The starting design is a 113-residue nanobody against a DUF721 domain-containing protein from Burkholderiales.

Target: MASAPRRPGAPPLPSSTLAIGQALAGSEPLALLARRMRESQDRLAAITPLLPPAMRSSVRAGPIDDTGWSLLASSNAVAAKLRQMLPALEAHLRTRGWDGPPLRVKLLGPG

Starting design: QVQLQESGGGLVQAGGSLRLSCAASGNIFSLPLMGWYRQAPGKEREFVAAITWDGETAYADSVKGRFTISRDNAKNTVYLQMNSLKPEDTAVYYCASIDPNYWGQGTQVTVSS

In silico complex, binder last:
């Protein structure tokens, strides 16, 4: 059990996947968004071992759509390095059974 | 470790607008899915809006077209712009990170007729 929902402002139970499941249960738009985000993050996790350790905190999973999957880079230097690595990253994803849309690199903007 | 602080709540007349802010301590870049929930007296907490770190959004049907969620990663802040407010929007509004799960303390929004 659970949170104490009748105390406004009280924090929910720490790090509870039950709390997240309850939060998603009544909202199909949120559930769809969370599913797409989680799929993107799973794919990022699959390629993370290929990334230099120092670069890993500078790369985030971006949107997956019909036209591609975007990796988000925190700087132009990280973006340039990722672009050089794309053929290797795509090849690795294919060996893991990924047959999704092309991989792209975008800069994560300030807002 | 991440703390979320809401601001911008208050009293507003029906039809008015209000902008809520949620400042995160630490690196908001580590919070891929942020959102707003609300809880009116005697009701369960309900989803309002969510945004990913790259700007994809989702909204509850009851607020679509009136509310806009946004984020400014440089300022570690998420916003909820609330337009065309109705008395039914009266609630405590909570900023949340959905996964991982963190909650703010809440800010009261009261819409008078």
């Amino acid at each position: 059990m659970a949170s104490a929902p009748r105390r406004p402002g009280a924090p929910p139970l720490p790090s509870s996947t039950l709390a997240i499941g309850q939060a998603l249960a009544g909202s199909e738009p949120l559930a769809l968004l969370a599913r797409r985000m989680r799929e993107s993050q799973d794919r990022l996790a699959a390629i993370t071992p290929l990334l230099p350790p120092a670069m890993r905190s500078s790369v985030r999973a971006g949107p997956i759509d019909d036209t591609g999957w975007s990796l988000l880079a925190s700087s132009n230097a990280v973006a340039a390095k990722l672009r050089q690595m794309l053929p290797a990253l795509e090849a690795h994803l294919r060996t893991r059974g990924w047959d999704g849309p092309p991989l792209r690199v975008k800069l994560l903007g300030p807002g | 470790q991440v703390q979320l602080q809401e601001s911008g709540g208050g009293l507003v007349q029906a039809g008015g607008s209000l902008r809520l802010s949620c400042a995160a301590s630490g690196n908001i870049f580590s919070l891929p899915l942020m959102g707003w929930y609300r809880q009116a007296p005697g009701k369960e907490r309900e989803f309002v809006a969510a945004i990913t770190w790259d700007g994809e959004t989702a909204y509850a049907d009851s607020v679509k077209g009136r509310f806009t969620i946004s984020r400014d990663n440089a300022k570690n802040t998420v916003y909820l712009q609330m337009n065309s407010l109705k008395p039914e929007d009266t609630a405590v509004y909570y900023c949340a990170s959905i996964d991982p799960n963190y909650w703010g303390q809440g800010t009261q929004v009261t819409v008078s007729s």

Numbering is sequential along each chain, not by an antibody scheme. All structures and binding changes here are computer predictions, not lab measurements.

The binder's Pro32, Leu33, Thr52, Ala58 and Ile98 cover a largely hydrophobic helical face running from target Pro29 to Gln41. Binder Phe29, Trp53 and Asp54 meet the strand at target Arg60 to Pro63. Binder Glu56 and Asp99 form salt bridges with target Arg36 and Arg38, respectively. This design is the first lead, and each candidate is built from, and compared with, the current lead.

Ile98 to Pro in the binder's CDR3: predicted binding down. Ile98 rests on target Leu30, whereas the proline candidate has no reliable placement. Proline may give up that hydrophobic contact or constrain the loop unhelpfully.

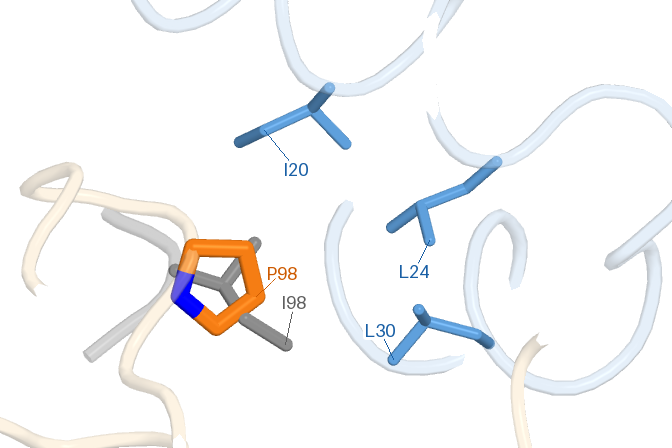
Ile98 to Pro near target Ile20, Leu24 and Leu30, with the old side chain gray, the new one orange and target residues blue. Dashes in these pictures mark polar contacts in a single prediction; the text follows the consensus of the predictions, so the two can differ.

Leu33 to Gln in the binder's CDR1 is predicted to be unfavorable for binding. The leucine lies against target Leu33, Ala34 and Met37, and with glutamine the binder's position becomes uncertain. A polar amide probably suits this greasy patch poorly.

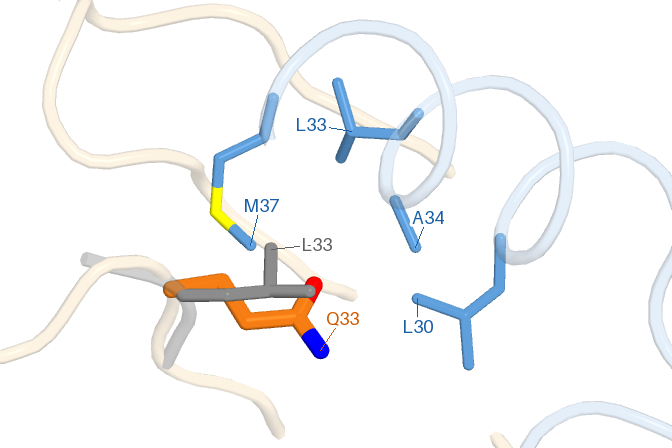
Leu33 to Gln, overlaid on the earlier pose, beside target Leu33, Ala34 and Met37.

Phe29 to Leu in CDR1 appears inconsequential for modelled binding. The backbone hydrogen bond to target Arg60 survives, while the ring's packing against target Arg60 and Leu108 goes. The ring therefore seems dispensable, though the lead stays unchanged.

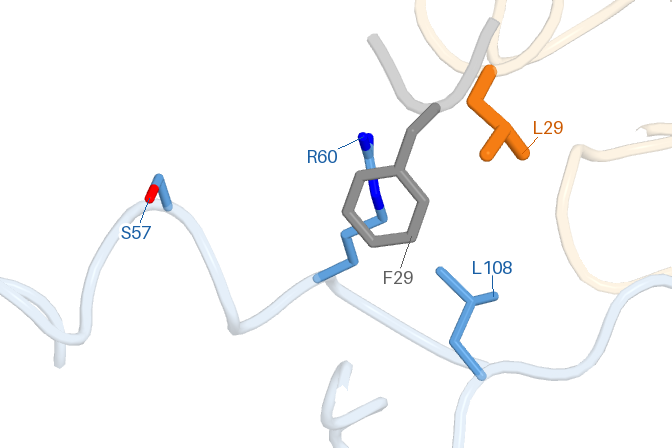
Phe29 to Leu near target Arg60 and Leu108.

Thr52 to Asn with Ala58 to Gly in CDR2: predicted binding down. Both original residues touch target Leu33, and Ala58 also meets target Pro29. The candidate does not settle convincingly on the target. Each mutation removes a methyl group from this nonpolar contact, but their effects cannot be separated.

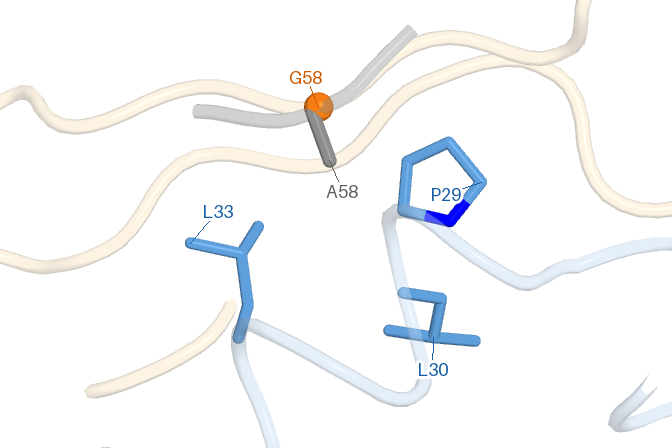
Ala58 to Gly near target Pro29, Leu30 and Leu33.

Pro32 to Asn with Leu33 to Ile is computed to be unfavorable for binding. In the lead these binder residues share target Met37, with Pro32 also reaching target Gln41. The candidate yields no trustworthy complex. Either the added polarity or isoleucine's branching near the backbone could be responsible.

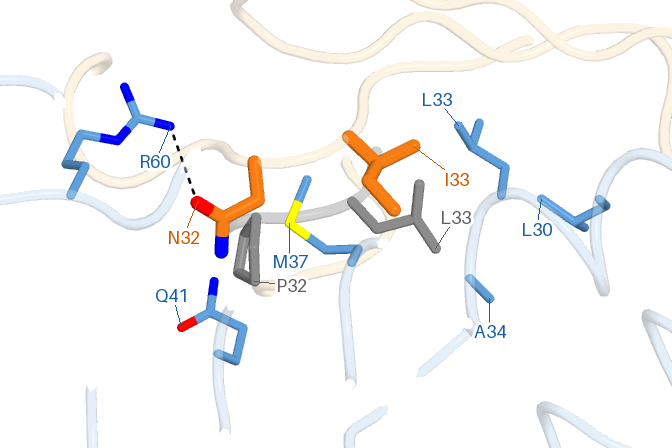
Pro32 to Asn and Leu33 to Ile near target Leu33, Ala34, Met37 and Gln41.

Asn101 to Thr in CDR3 appears inconsequential for predicted binding and is not kept. Both side chains only graze target Ala19 and Ile20, so there is probably little to gain or lose.

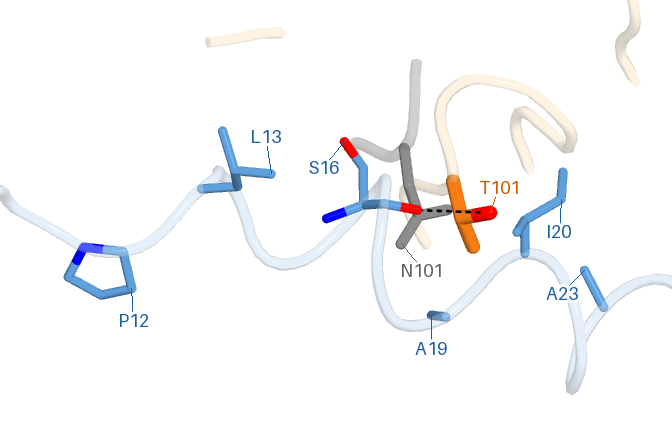
Asn101 to Thr near target Ser16, Ala19 and Ile20.

Thr52 to Leu on the binder: predicted binding up. Threonine reaches only target Leu33, while leucine also contacts target Arg36 and Met37, plausibly filling the space along the helix better. The binder shifts, and its Trp53 trades target Arg60 for Gly62 and Pro63. This candidate becomes the current lead.

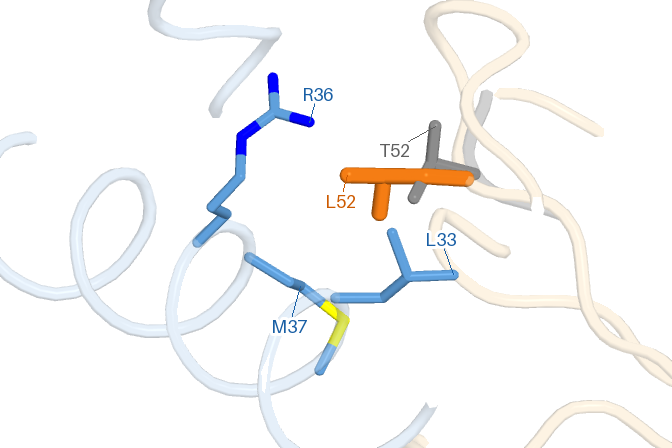
Thr52 to Leu beside target Leu33, Arg36 and Met37, with the old binder overlaid on the new pose.

Asp54 to Tyr in CDR2 is predicted to be favorable for binding. In the current lead, Asp54 touches target Pro63 and forms a salt bridge with target Arg36. Tyrosine gives up that bridge and lies against target Gly62 and Pro63, while the binder moves again and Leu52 loses touch with target Arg36. An aromatic ring over glycine and proline may be worth more than the charge pair. Tyr54 is carried forward.

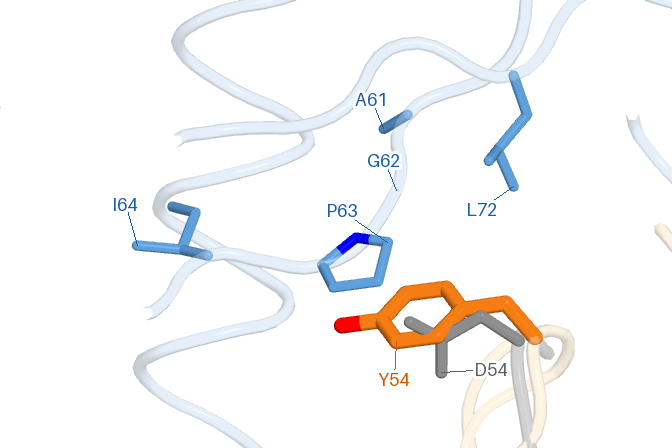
Asp54 to Tyr near target Gly62 and Pro63, with the old binder overlaid on the new pose.

Pro32 to Ile, Leu52 to Ile and Ala58 to Tyr together appear strongly detrimental to predicted binding. The lead's residues cover target Pro29, Leu33 and Met37, and no dependable arrangement emerges with their replacements. Tyrosine may be too large for alanine's space, or the isoleucines may be the wrong shape; none is tested alone.

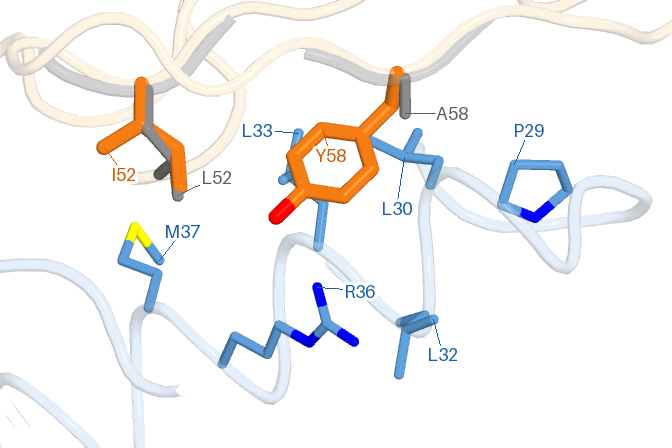
Ala58 to Tyr and Leu52 to Ile, overlaid on the earlier pose, near target Pro29, Leu33 and Met37.

Tyr59 to Phe on the binder: predicted binding flat. Either ring merely brushes target Pro29, suggesting that the hydroxyl adds little. Binder Glu56 picks up packing against target Arg36, but the lead does not change.

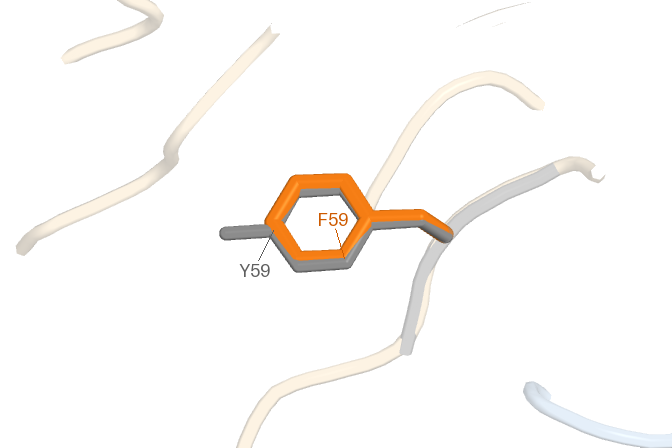
Tyr59 to Phe, with the old binder overlaid on the new pose and no target residue close enough to draw.

Pro32 to Leu with Asp99 to Asn is favorable for computed binding. Leu32 keeps proline's contact with target Met37 and extends to target Gln41. Asp99, by now only loosely near target Ile20 and Met37, becomes an uncharged asparagine that rests on the methionine. Fuller coverage of this helix may explain the gain, though neither mutation can be credited alone. Both enter the current lead.

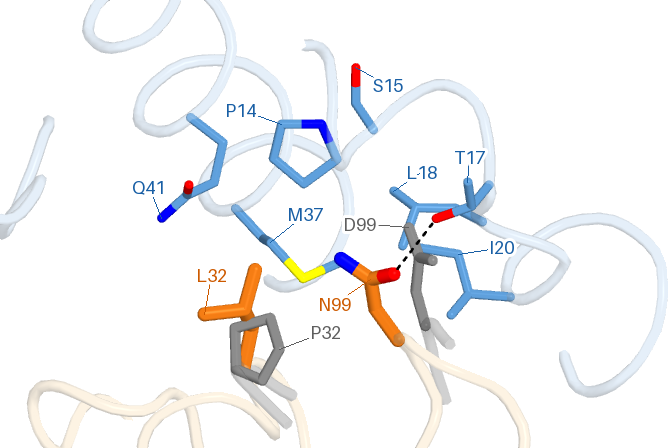
Pro32 to Leu and Asp99 to Asn near target Ile20, Met37 and Gln41.

Leu52 to Met with Trp53 to Thr appears highly detrimental to modelled binding. Met52 retains target Leu33 but loses Met37. Trp53 spans target Met37, Ser40, Gln41 and Ala61 and hydrogen-bonds to the Ala61 backbone; threonine does none of this, only skimming target Leu108 in a shifted pose. Losing the ring that links helix and strand is the likelier cause, but it is not isolated.

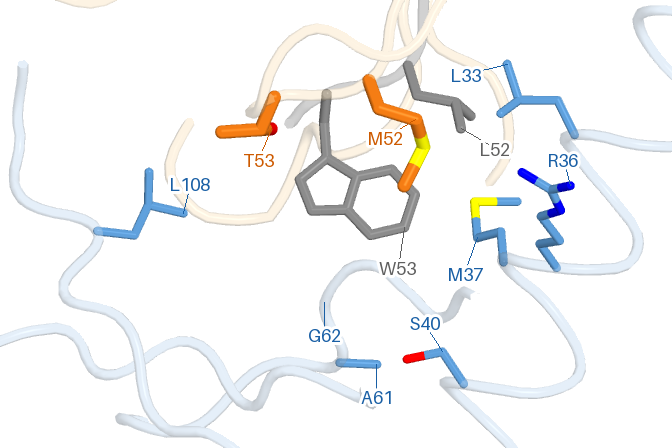
Leu52 to Met and Trp53 to Thr near target Leu33, Met37, Ser40 and Ala61.

Tyr54 to Asp with Asn101 to His: predicted binding sharply down. Histidine gains packing and a hydrogen bond to the backbone of target Ile20, but aspartate keeps only target Pro63. As the binder moves, its Trp53 loses target Met37, Gln41 and the hydrogen bond to Ala61. The result fits the earlier preference for Tyr54, although histidine may also pull the binder out of position.

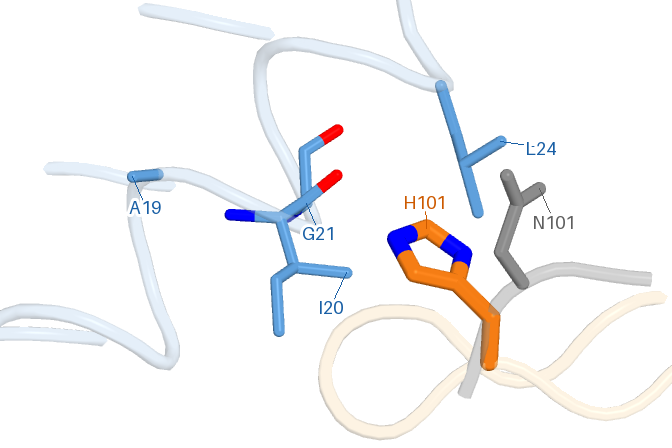
Asn101 to His near target Ala19, Ile20 and Leu24.

Thr57 to Val in CDR2 is predicted to be neutral for binding and is not adopted here. The two side chains are similar in shape, and neither makes more than glancing contact with target Leu33.

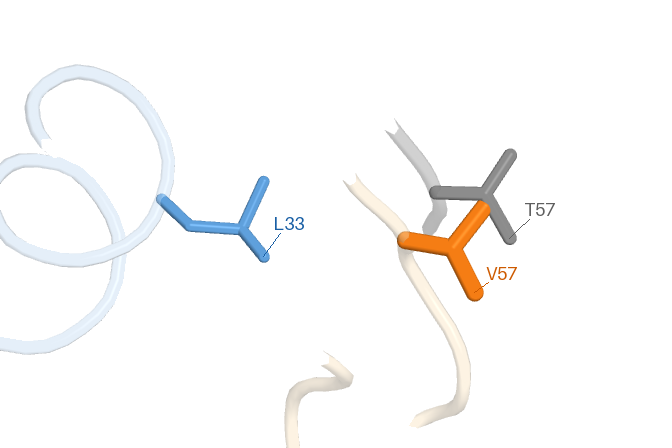
Thr57 to Val near target Leu33.

Ile28 to Thr with Phe29 to Arg in CDR1 appears inconsequential for predicted binding. Position 28 has no lasting target contact either way. Arg29 keeps the packing and backbone hydrogen bond with target Arg60 and adds a hydrogen bond to the backbone of target Ser57. It also brings positive charge near that Arg60, which may offset the gain. The current lead stands.

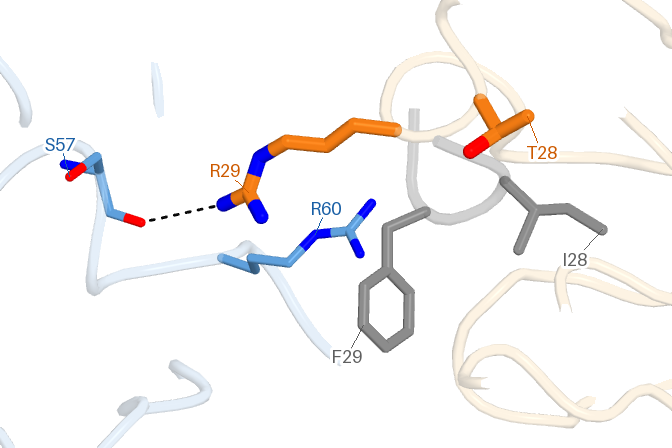
Ile28 to Thr and Phe29 to Arg near target Ser57 and Arg60, with the old binder overlaid on the new pose.

Ile28 to Thr, Thr57 to Val and Pro100 to Thr on the binder: predicted binding up. Positions 28 and 100 make no consistent target contact before or after, and position 57 still just grazes target Leu33. The pose changes, but these contacts do not explain the gain. Replacing proline might relax CDR3, though that mutation is never tested alone. All three are carried forward.

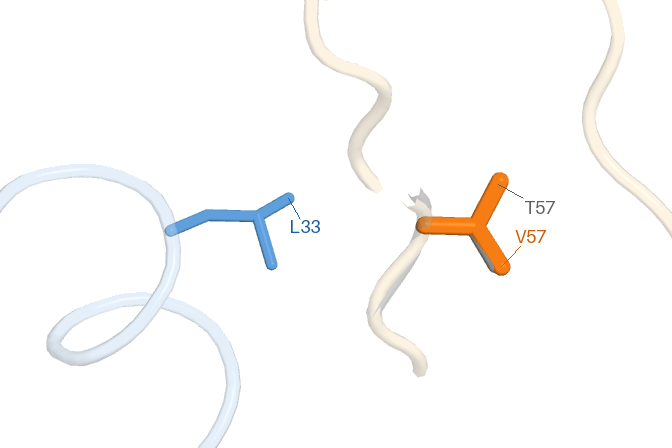
Thr57 to Val near target Leu33, with the old binder overlaid on the new pose.

Leu33 to Tyr on the binder is predicted to be very unfavorable for binding. Leucine sits against target Leu33 and Ala34, and with tyrosine no credible docking is found. Together with the glutamine result, this suggests a site sensitive to both shape and polarity.

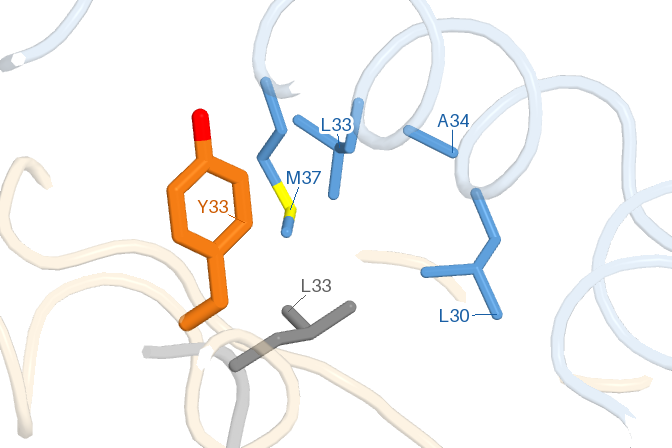
Leu33 to Tyr near target Leu30, Leu33, Ala34 and Met37.

The best design overall carries Thr28, Leu32, Leu52, Tyr54, Val57, Asn99 and Thr100. It is predicted to bind far better than the starting design, with moderate confidence in the modelled interface.

Final design: QVQLQESGGGLVQAGGSLRLSCAASGNTFSLLLMGWYRQAPGKEREFVAAILWYGEVAYADSVKGRFTISRDNAKNTVYLQMNSLKPEDTAVYYCASINTNYWGQGTQVTVSS

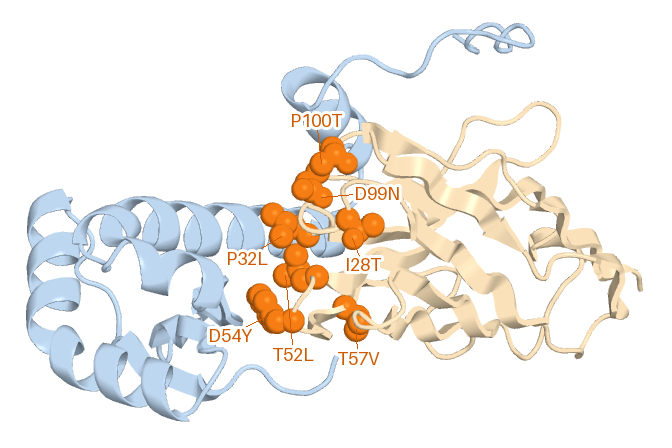
The final complex, with the target pale blue, the binder pale orange and side chains that differ from the start as orange spheres.

Against this target, the predictions favor hydrophobic coverage of the helical face around target Leu33 and Met37, using leucines at binder positions 33 and 52 and a small Ala58 by target Pro29. Leu32 and Asn99, supported only as a pair, extend that coverage, and Ile98 fares better than proline. Toward the strand, they favor aromatics: Trp53 reaching from the helix to hydrogen-bond with the target Ala61 backbone, and Tyr54 over target Gly62 and Pro63. Binder Glu56 supplies a salt bridge to target Arg36, and framework Tyr37 and Phe47 rest on target Ala23 and Leu30, though these three are never varied.

Binder positions 28, 29, 57 and 59 tolerate the substitutions tried, as does 101 with threonine. The predictions argue against polar or bulky replacements for binder Leu33 and against aspartate at 54. Less certainly, because these mutations come in combinations, they also disfavor shrinking Trp53 or replacing Ala58 with glycine or tyrosine.